# A minibinder on the strands and loops of a PilZ domain-containing protein

The surface this binder covers is a patch of strands and adjoining loops, rich in aromatic rings and prolines. A tryptophan lies exposed on one strand, a histidine and a phenylalanine sit side by side in a loop, and a tyrosine and some charged residues lie nearby. The patch belongs to the target, a PilZ domain-containing protein from unclassified Elusimicrobiota.

Target sequence: MNLNSADSYIPAEIKTSLDLPPLWGRLGSLSPGEAELVSHFELPRGKVIALSFQLGRSAFEEIRARIKKVLRDEDGYYNYSLVFLDPAQAELLRAAIAGTLPPSV

Starting minibinder, 70 residues: PSFREVNRLIAMTPPKEIDRSFVKLLREAYKEEAKTASEEIREALIEIIKVYVEAFPEEEREEVLEEILN

Backbone model:
Amino acid sequence: MNLNSADSYIPAEIKTSLDLPPLWGRLGSLSPGEAELVSHFELPRGKVIALSFQLGRSAFEEIRARIKKVLRDEDGYYNYSLVFLDPAQAELLRAAIAGTLPPSV
Amino acid sequence: PSFREVNRLIAMTPPKEIDRSFVKLLREAYKEEAKTASEEIREALIEIIKVYVEAFPEEEREEVLEEILN
């Protein structure tokens, strides 16, 4: 699922600690097992983060992911490749992604 | 608007499009949120603001940061 366009992004809340204000980024792509995330904030490879975002009518809270790759782009953003750690959360994402198809199908 | 909403808005803005028009917005949101924040939370808010201030030319950053925090 390609979410990356100049005028349309899915905002994602990024939690790195339970007690601190969340950070923000946007999803560049989303699948049941993987995502791409773009943010102003530098996060180390290997770190576990919790993502919250809205996909269509479905709200997802604290989806656990590990940062696999980090690349800084020419605009100064950090681009992350993520893998989701919880298979039950990944299954819920699969169902929601399927549900974003037009209802006439 | 709340600091959460302002933070979200600026996080969606490309670094090269962040400019002085965001300074007043960040200042108002920070001031309101800081009224009830613990010292730990307030320091975390300041660290977030510092990241966004990095989008400004180096010679402007101290002035911009002071304007937001004061």
């Amino acid at each position: 699922m390609n979410l990356n366009s100049a005028d349309s992004y899915i905002p994602a809340e990024i939690k790195t600690s339970l007690d601190l204000p969340p950070l923000w980024g946007r999803l560049g792509s989303l699948s049941p097992g993987e995502a791409e995330l773009v943010s102003h904030f530098e996060l180390p490879r290997g770190k576990v983060i919790a993502l919250s975002f809205q996909l269509g009518r479905s709200a997802f809270e604290e989806i656990r992911a590990r940062i696999k790759k980090v690349l800084r782009d020419e605009d100064g953003y950090y681009n992350y490749s993520l893998v989701f750690l919880d298979p039950a959360q990944a299954e819920l994402l699969r169902a929601a992604i399927a549900g974003t198809l037009p209802p006439s199908v | 608007p709340s600091f959460r909403e302002v933070n979200r808005l600026i996080a969606m803005t490309p670094p090269k499009e962040i400019d002085r028009s965001f300074v007043k917005l960040l200042r108002e949101a920070y001031k309101e949120e800081a009224k009830t924040a613990s010292e730990e939370i307030r320091e975390a808010l300041i660290e977030i603001i510092k990241v966004y201030v990095e989008a400004f030319p180096e010679e402007e950053r101290e002035e911009v940061l002071e304007e937001i925090l004061n």

All structures and binding effects described here come from computation, and none has been measured.

In the starting model, binder helix 1 lies across target W24, the loop after it reaches target H40, D75 and Y77, and helix 3 runs from target L20 and P21 to H40 and F41. Each variant makes one substitution in the reference, meaning the best design so far, and is compared with it. Substituted positions always belong to the binder.

## Helix 1 over the target strands

With R to G at position 8 introduced, the predicted affinity for the target falls sharply. In the reference, binder R8 rests against target P11 and W24, a reminder that arginine offers a long packing surface as well as a charge. The variant has no reliable bound model. Glycine removes that surface and tends to destabilize helices, and either effect could contribute.

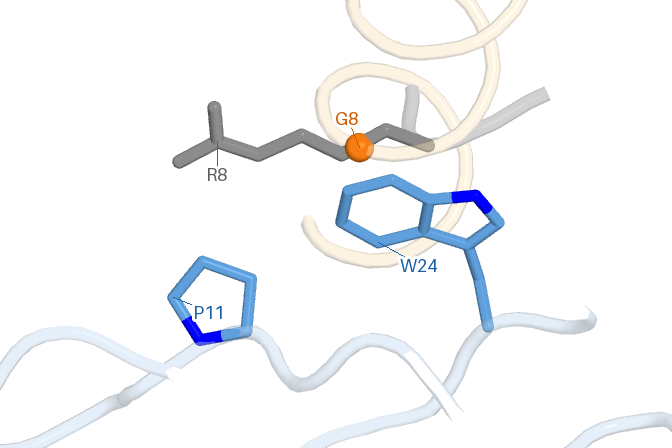
R to G at position 8, with the old side chain in gray, the new residue in orange, and target P11 and W24 in blue. Only one of the repeated predictions is pictured each time, with dashes for its possible hydrogen bonds; the description keeps to bonds found in a majority of the models.

Judged against the reference, M to W at position 12 confers diminished predicted binding. Binder M12 lies against target P11, G25 and R26, whereas the tryptophan variant cannot be placed with confidence. A flexible methionine can adapt to a strand surface, so a plausible reading is that the broad, rigid indole fits less well.

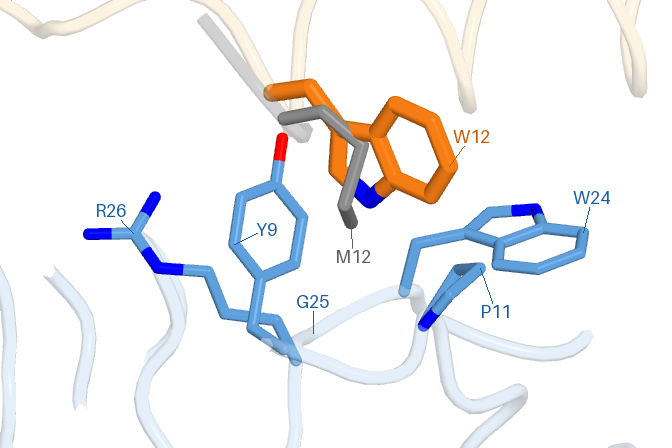
M to W at position 12, with target Y9, P11, W24, G25 and R26.

Modeling suggests that, upon A to Y at position 11, the binder loses much of its affinity. The methyl group of binder A11 sits against target W24, and with tyrosine the bound arrangement becomes uncertain. The helix probably approaches the target too closely here to leave room for a ring.

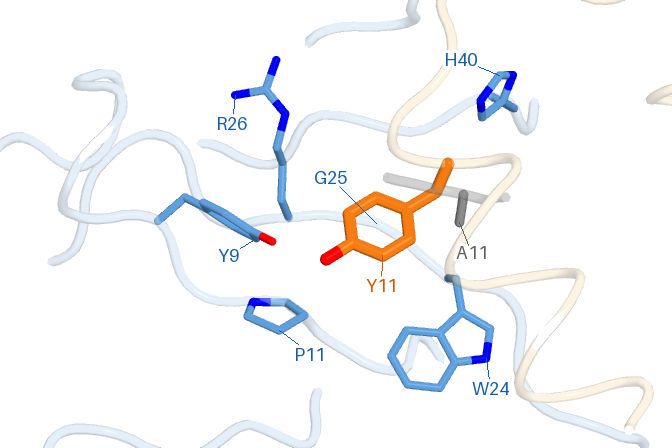
A to Y at position 11, among target residues including W24, G25, R26 and H40.

## Helices 1 and 3 around target W24 and F41

Carrying I to V at position 48, the binder is probably far weaker than the reference. Binder I48, on helix 3, makes hydrophobic contact with target L23 and F41. Valine is only one carbon smaller, yet no dependable pose emerges for it. The full reach of isoleucine may be needed to span these target side chains.

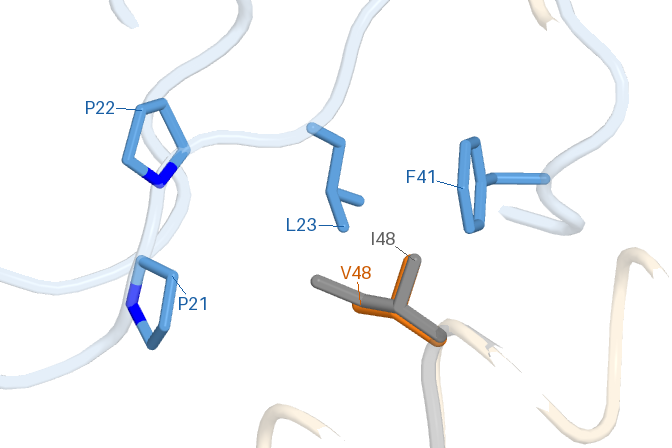
I to V at position 48, with target P21, P22, L23 and F41.

Evaluating A to Q at position 11 suggests much poorer binding. The close contact of alanine with target W24 again gives way to an uncertain complex. Glutamine is flexible and polar while tyrosine is rigid and aromatic, so their shared outcome points to size as the likely problem.

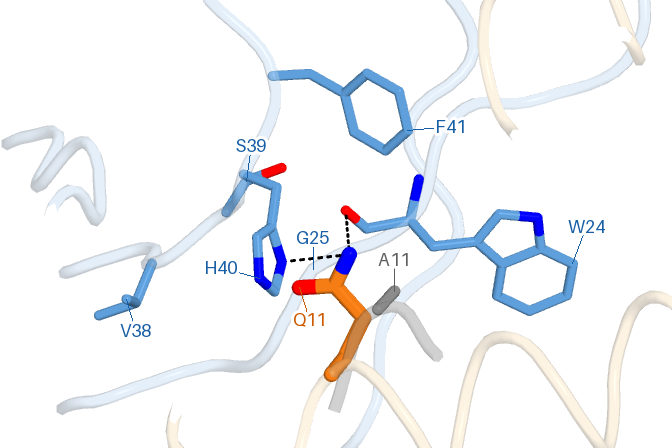
A to Q at position 11, with target W24, G25, V38, S39, H40 and F41.

With Y to K at position 52 in place, the computed affinity drops steeply. Binder Y52, on helix 3, leans on target H40 and F41, and the lysine variant yields no trustworthy placement. A flat ring suits these aromatic neighbors, and a thin, positively charged chain is presumably a poor replacement. The starting design is still the reference.

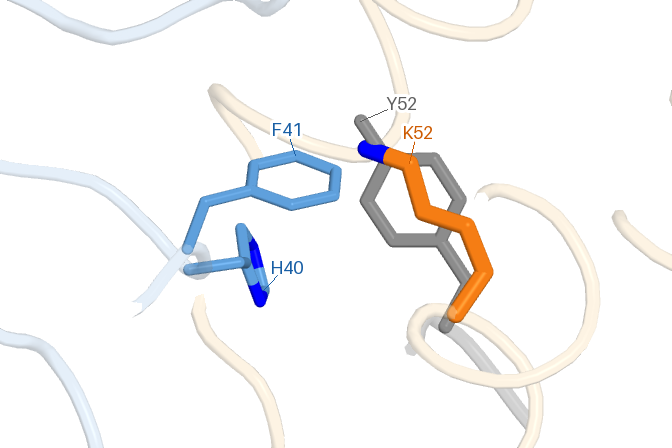
Y to K at position 52, with the variant laid onto the earlier design's pose beside target H40 and F41.

## The binder loop beside target Y77

Compared with the reference, P to R at position 15 confers improved predicted binding. Binder P15 simply rests against target H40 and Y77. Arginine keeps that packing, extends it to target G76, and forms hydrogen bonds to target H40 and the backbone of D75. Its own backbone also forms a hydrogen bond with target Y77.

There is a trade, since the backbones of binder I10 and T13 lose their hydrogen bonds to target H40, and T13 also loses its bond to target Y77. Unlike proline, arginine can donate hydrogen bonds from both side chain and backbone, and the gains appear to outweigh the losses. R15 is carried forward in the new reference.

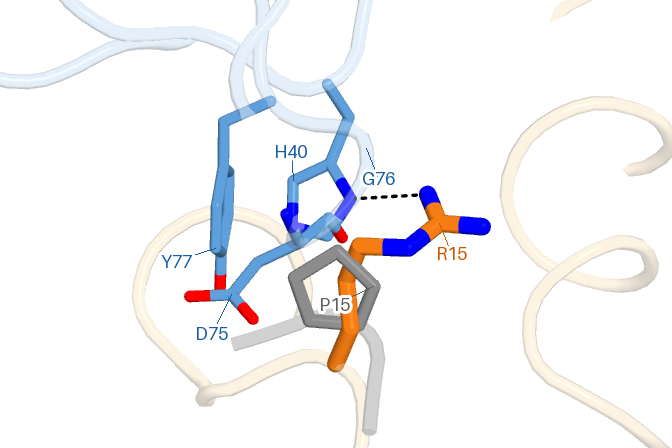
P to R at position 15, with target H40, D75, G76 and Y77.

## The helices at target P21, E13 and L20

Upon A to L at position 44, the modeled binder loses a great deal of affinity. Binder A44, on helix 3, sits against the ring of target P21, and the leucine variant has no well-defined bound position. As at position 11, alanine may mark a place where the helix passes too close to accept more bulk.

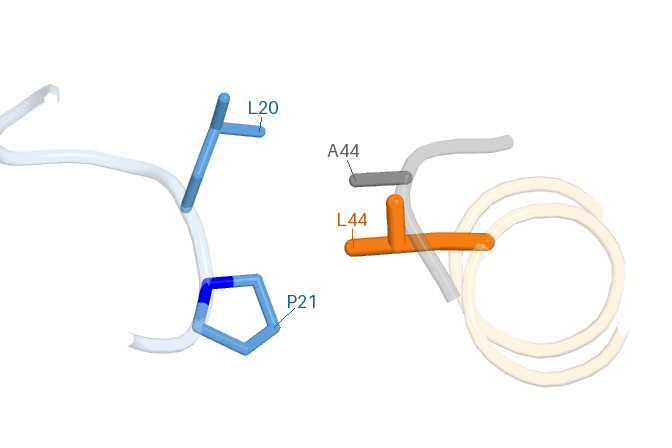
A to L at position 44, with target L20 and P21.

Carrying R to I at position 4, the binder is expected to be much weaker than the reference. Binder R4, early in helix 1, forms a salt bridge with target E13 and lies against target W24. Isoleucine cannot pair with the glutamate and only grazes the tryptophan.

The effects spread. Binder N7 and R15 lose their hydrogen bonds to the target backbone at P22 and D75, respectively, and R15 comes near the like charge of target R72. Binder A11 gains contact with target G25 and binder T13 regains its backbone bond to target Y77, but these apparently do not make up for the lost polar contacts.

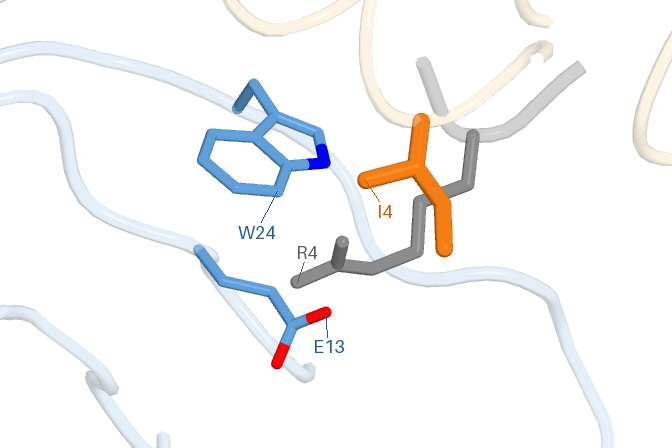
R to I at position 4, with target E13 and W24.

Evaluating E to I at position 40 suggests essentially unchanged binding. Binder E40, on helix 3, rests against target L20, while isoleucine only brushes it, and binder R15 again comes close to target R72. Placing a hydrophobic residue near a leucine does not guarantee that they pack together. The reference keeps E40.

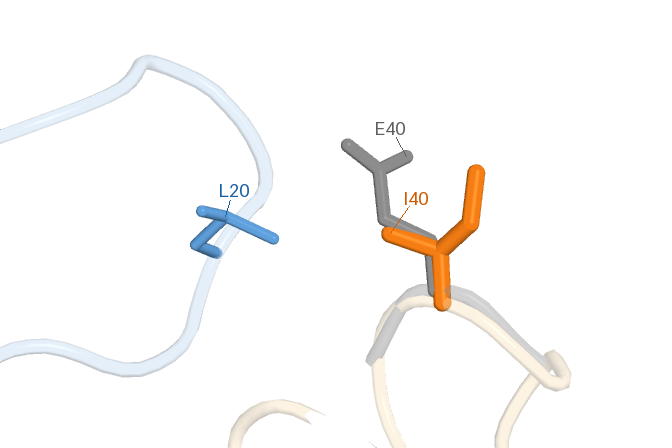
E to I at position 40, with target L20.

With R to N at position 4 introduced, the predicted affinity rises greatly. The salt bridge to target E13 is gone, but asparagine forms hydrogen bonds to both target E13 and W24 while still lying against the tryptophan. Read alongside the isoleucine variant, this suggests that the position rewards polar partnering and does not require a positive charge. A short amide also has less flexibility to give up on binding than arginine. N4 joins R15 in the reference.

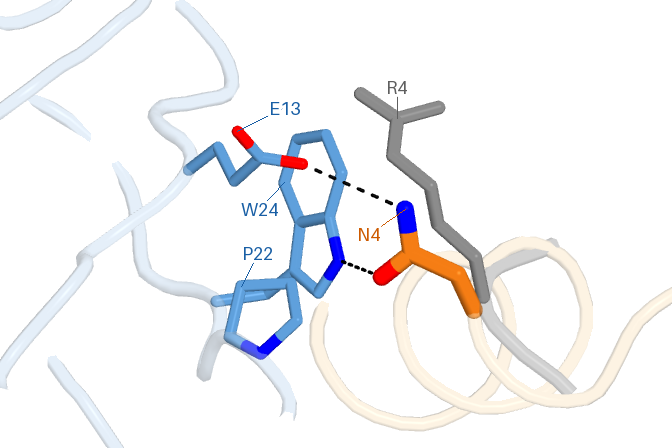
R to N at position 4, with target E13, P22 and W24.

## The loop leaving helix 1

Judged against the reference, P to V at position 14 confers greatly diminished predicted binding. Binder P14 now makes only glancing contact with target Y77, and the valine variant cannot be positioned reliably. The contacts do not explain so large a loss. Proline restricts the backbone, so it may help shape the loop that presents binder R15.

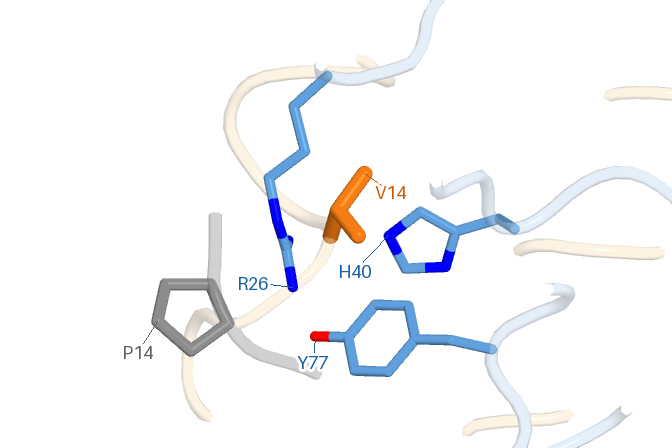
P to V at position 14, with the variant laid onto the earlier design's pose beside target R26, H40 and Y77.

## Along the target from L20 to W24

Modeling suggests that, upon N to Q at position 7, the binder gains affinity. Both amides reach from helix 1 to form a hydrogen bond with the backbone of target P22 and rest on target W24, so the visible differences lie elsewhere. Binder I10 now contacts target H40, and binder A11 gains packing with target G25 and a backbone hydrogen bond to target R26.

In exchange, binder N4 loses its bond to target E13 and its packing on W24, and binder R15 stops packing against target H40. The extra methylene of glutamine may let helix 1 settle more favorably while preserving the bond to target P22. Q7 is carried forward.

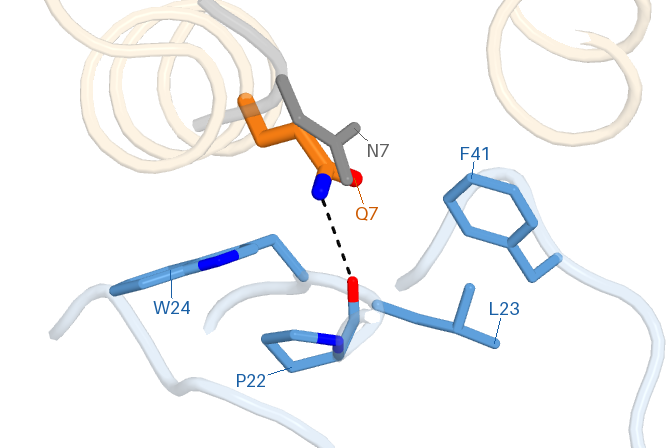
N to Q at position 7, with target P22, L23, W24 and F41.

Carrying I to N at position 48, the binder is probably weaker than the reference. Asparagine keeps the contact with target F41 and adds a hydrogen bond to the backbone of target P22, but loses the contact with target L23. The new bond seems not to repay the lost hydrophobic packing. Together with the valine result, this suggests that both the reach and the nonpolar character of isoleucine suit the site.

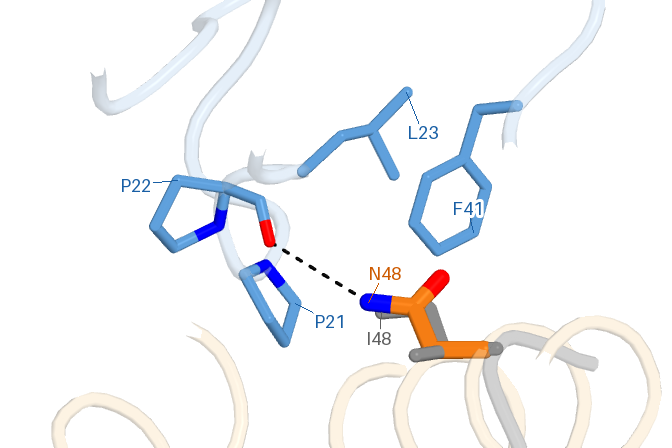
I to N at position 48, with target P21, P22, L23 and F41.

Evaluating Q to V at position 7 suggests far poorer binding. The valine side chain cannot bond to the backbone of target P22 and hardly reaches target W24. The contacts that binder I10 and A11 gained alongside glutamine disappear, although binder N4 recovers its packing on target W24. Since asparagine and glutamine both make the bond to target P22, the amide is probably an important anchor for helix 1.

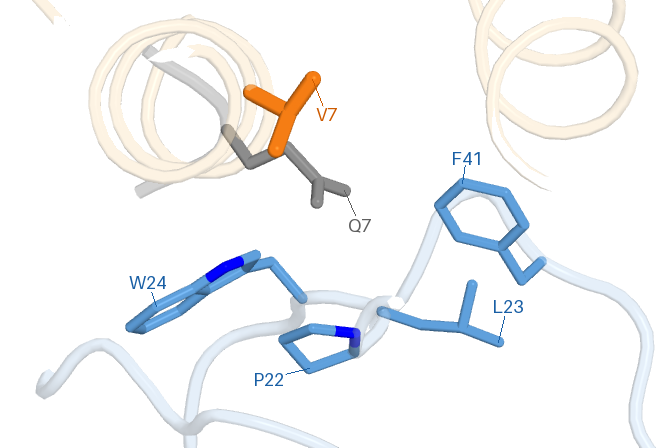
Q to V at position 7, with target P22, L23, W24 and F41.

With E to T at position 40 introduced, the computed affinity holds about steady. Threonine barely meets target L20, where glutamate rests against it, and binder I41 also loses contact with that leucine. As with isoleucine here, loosening this contact has little apparent cost, and the reference is unchanged.

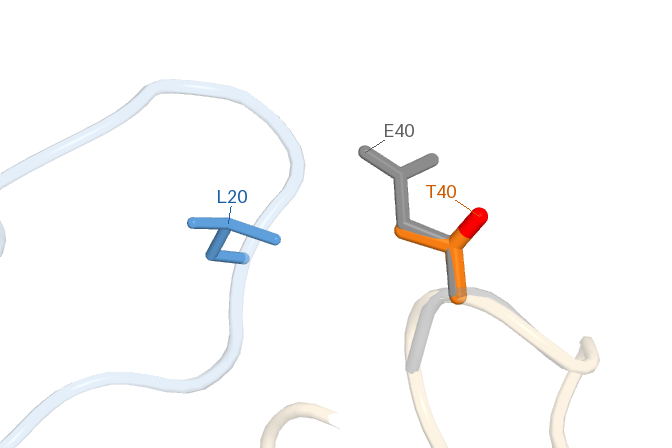
E to T at position 40, with target L20.

## The whole interface

The best design combines R to N at position 4, N to Q at position 7 and P to R at position 15. It is predicted to bind far better than the starting design, and its interface is modeled with confidence.

Final sequence: PSFNEVQRLIAMTPRKEIDRSFVKLLREAYKEEAKTASEEIREALIEIIKVYVEAFPEEEREEVLEEILN

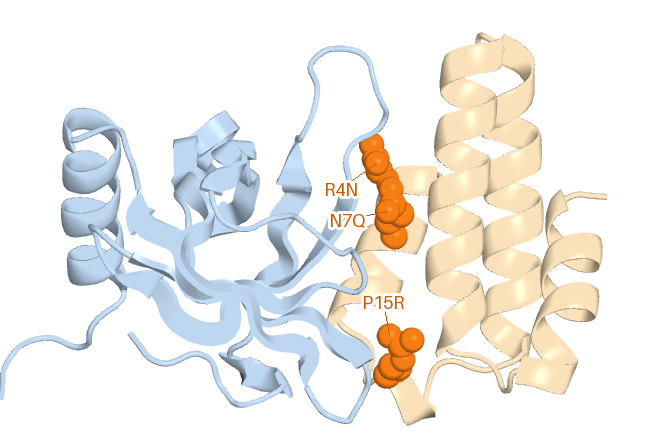
The whole final complex, with the target in pale blue, the binder in pale orange and the side chains that differ from the start as orange spheres.

On helix 1, the predictions favor a close fit around target W24 supported by hydrogen bonds. Asparagine at position 4 bonds to that tryptophan, and glutamine at position 7 bonds to the backbone of target P22. The branched hydrophobic residues tried at these positions are strongly disfavored. Long, flexible side chains suit positions 8 and 12, where arginine and methionine cover target P11, in preference to glycine and tryptophan, respectively.

In the binder loop, the predictions favor proline at position 14 and arginine at position 15, which forms hydrogen bonds with target H40, D75 and Y77. On helix 3, they favor isoleucine at position 48 against target L23 and F41, and the tyrosine ring at position 52 against target H40 and F41. Position 40 tolerates both replacements tried and gains from neither.

Across the interface, the models favor keeping packing side chains matched to their spaces: avoid enlarging the alanines at positions 11 and 44, shortening position 48 or making it polar, and trading the ring at position 52 for a charged chain.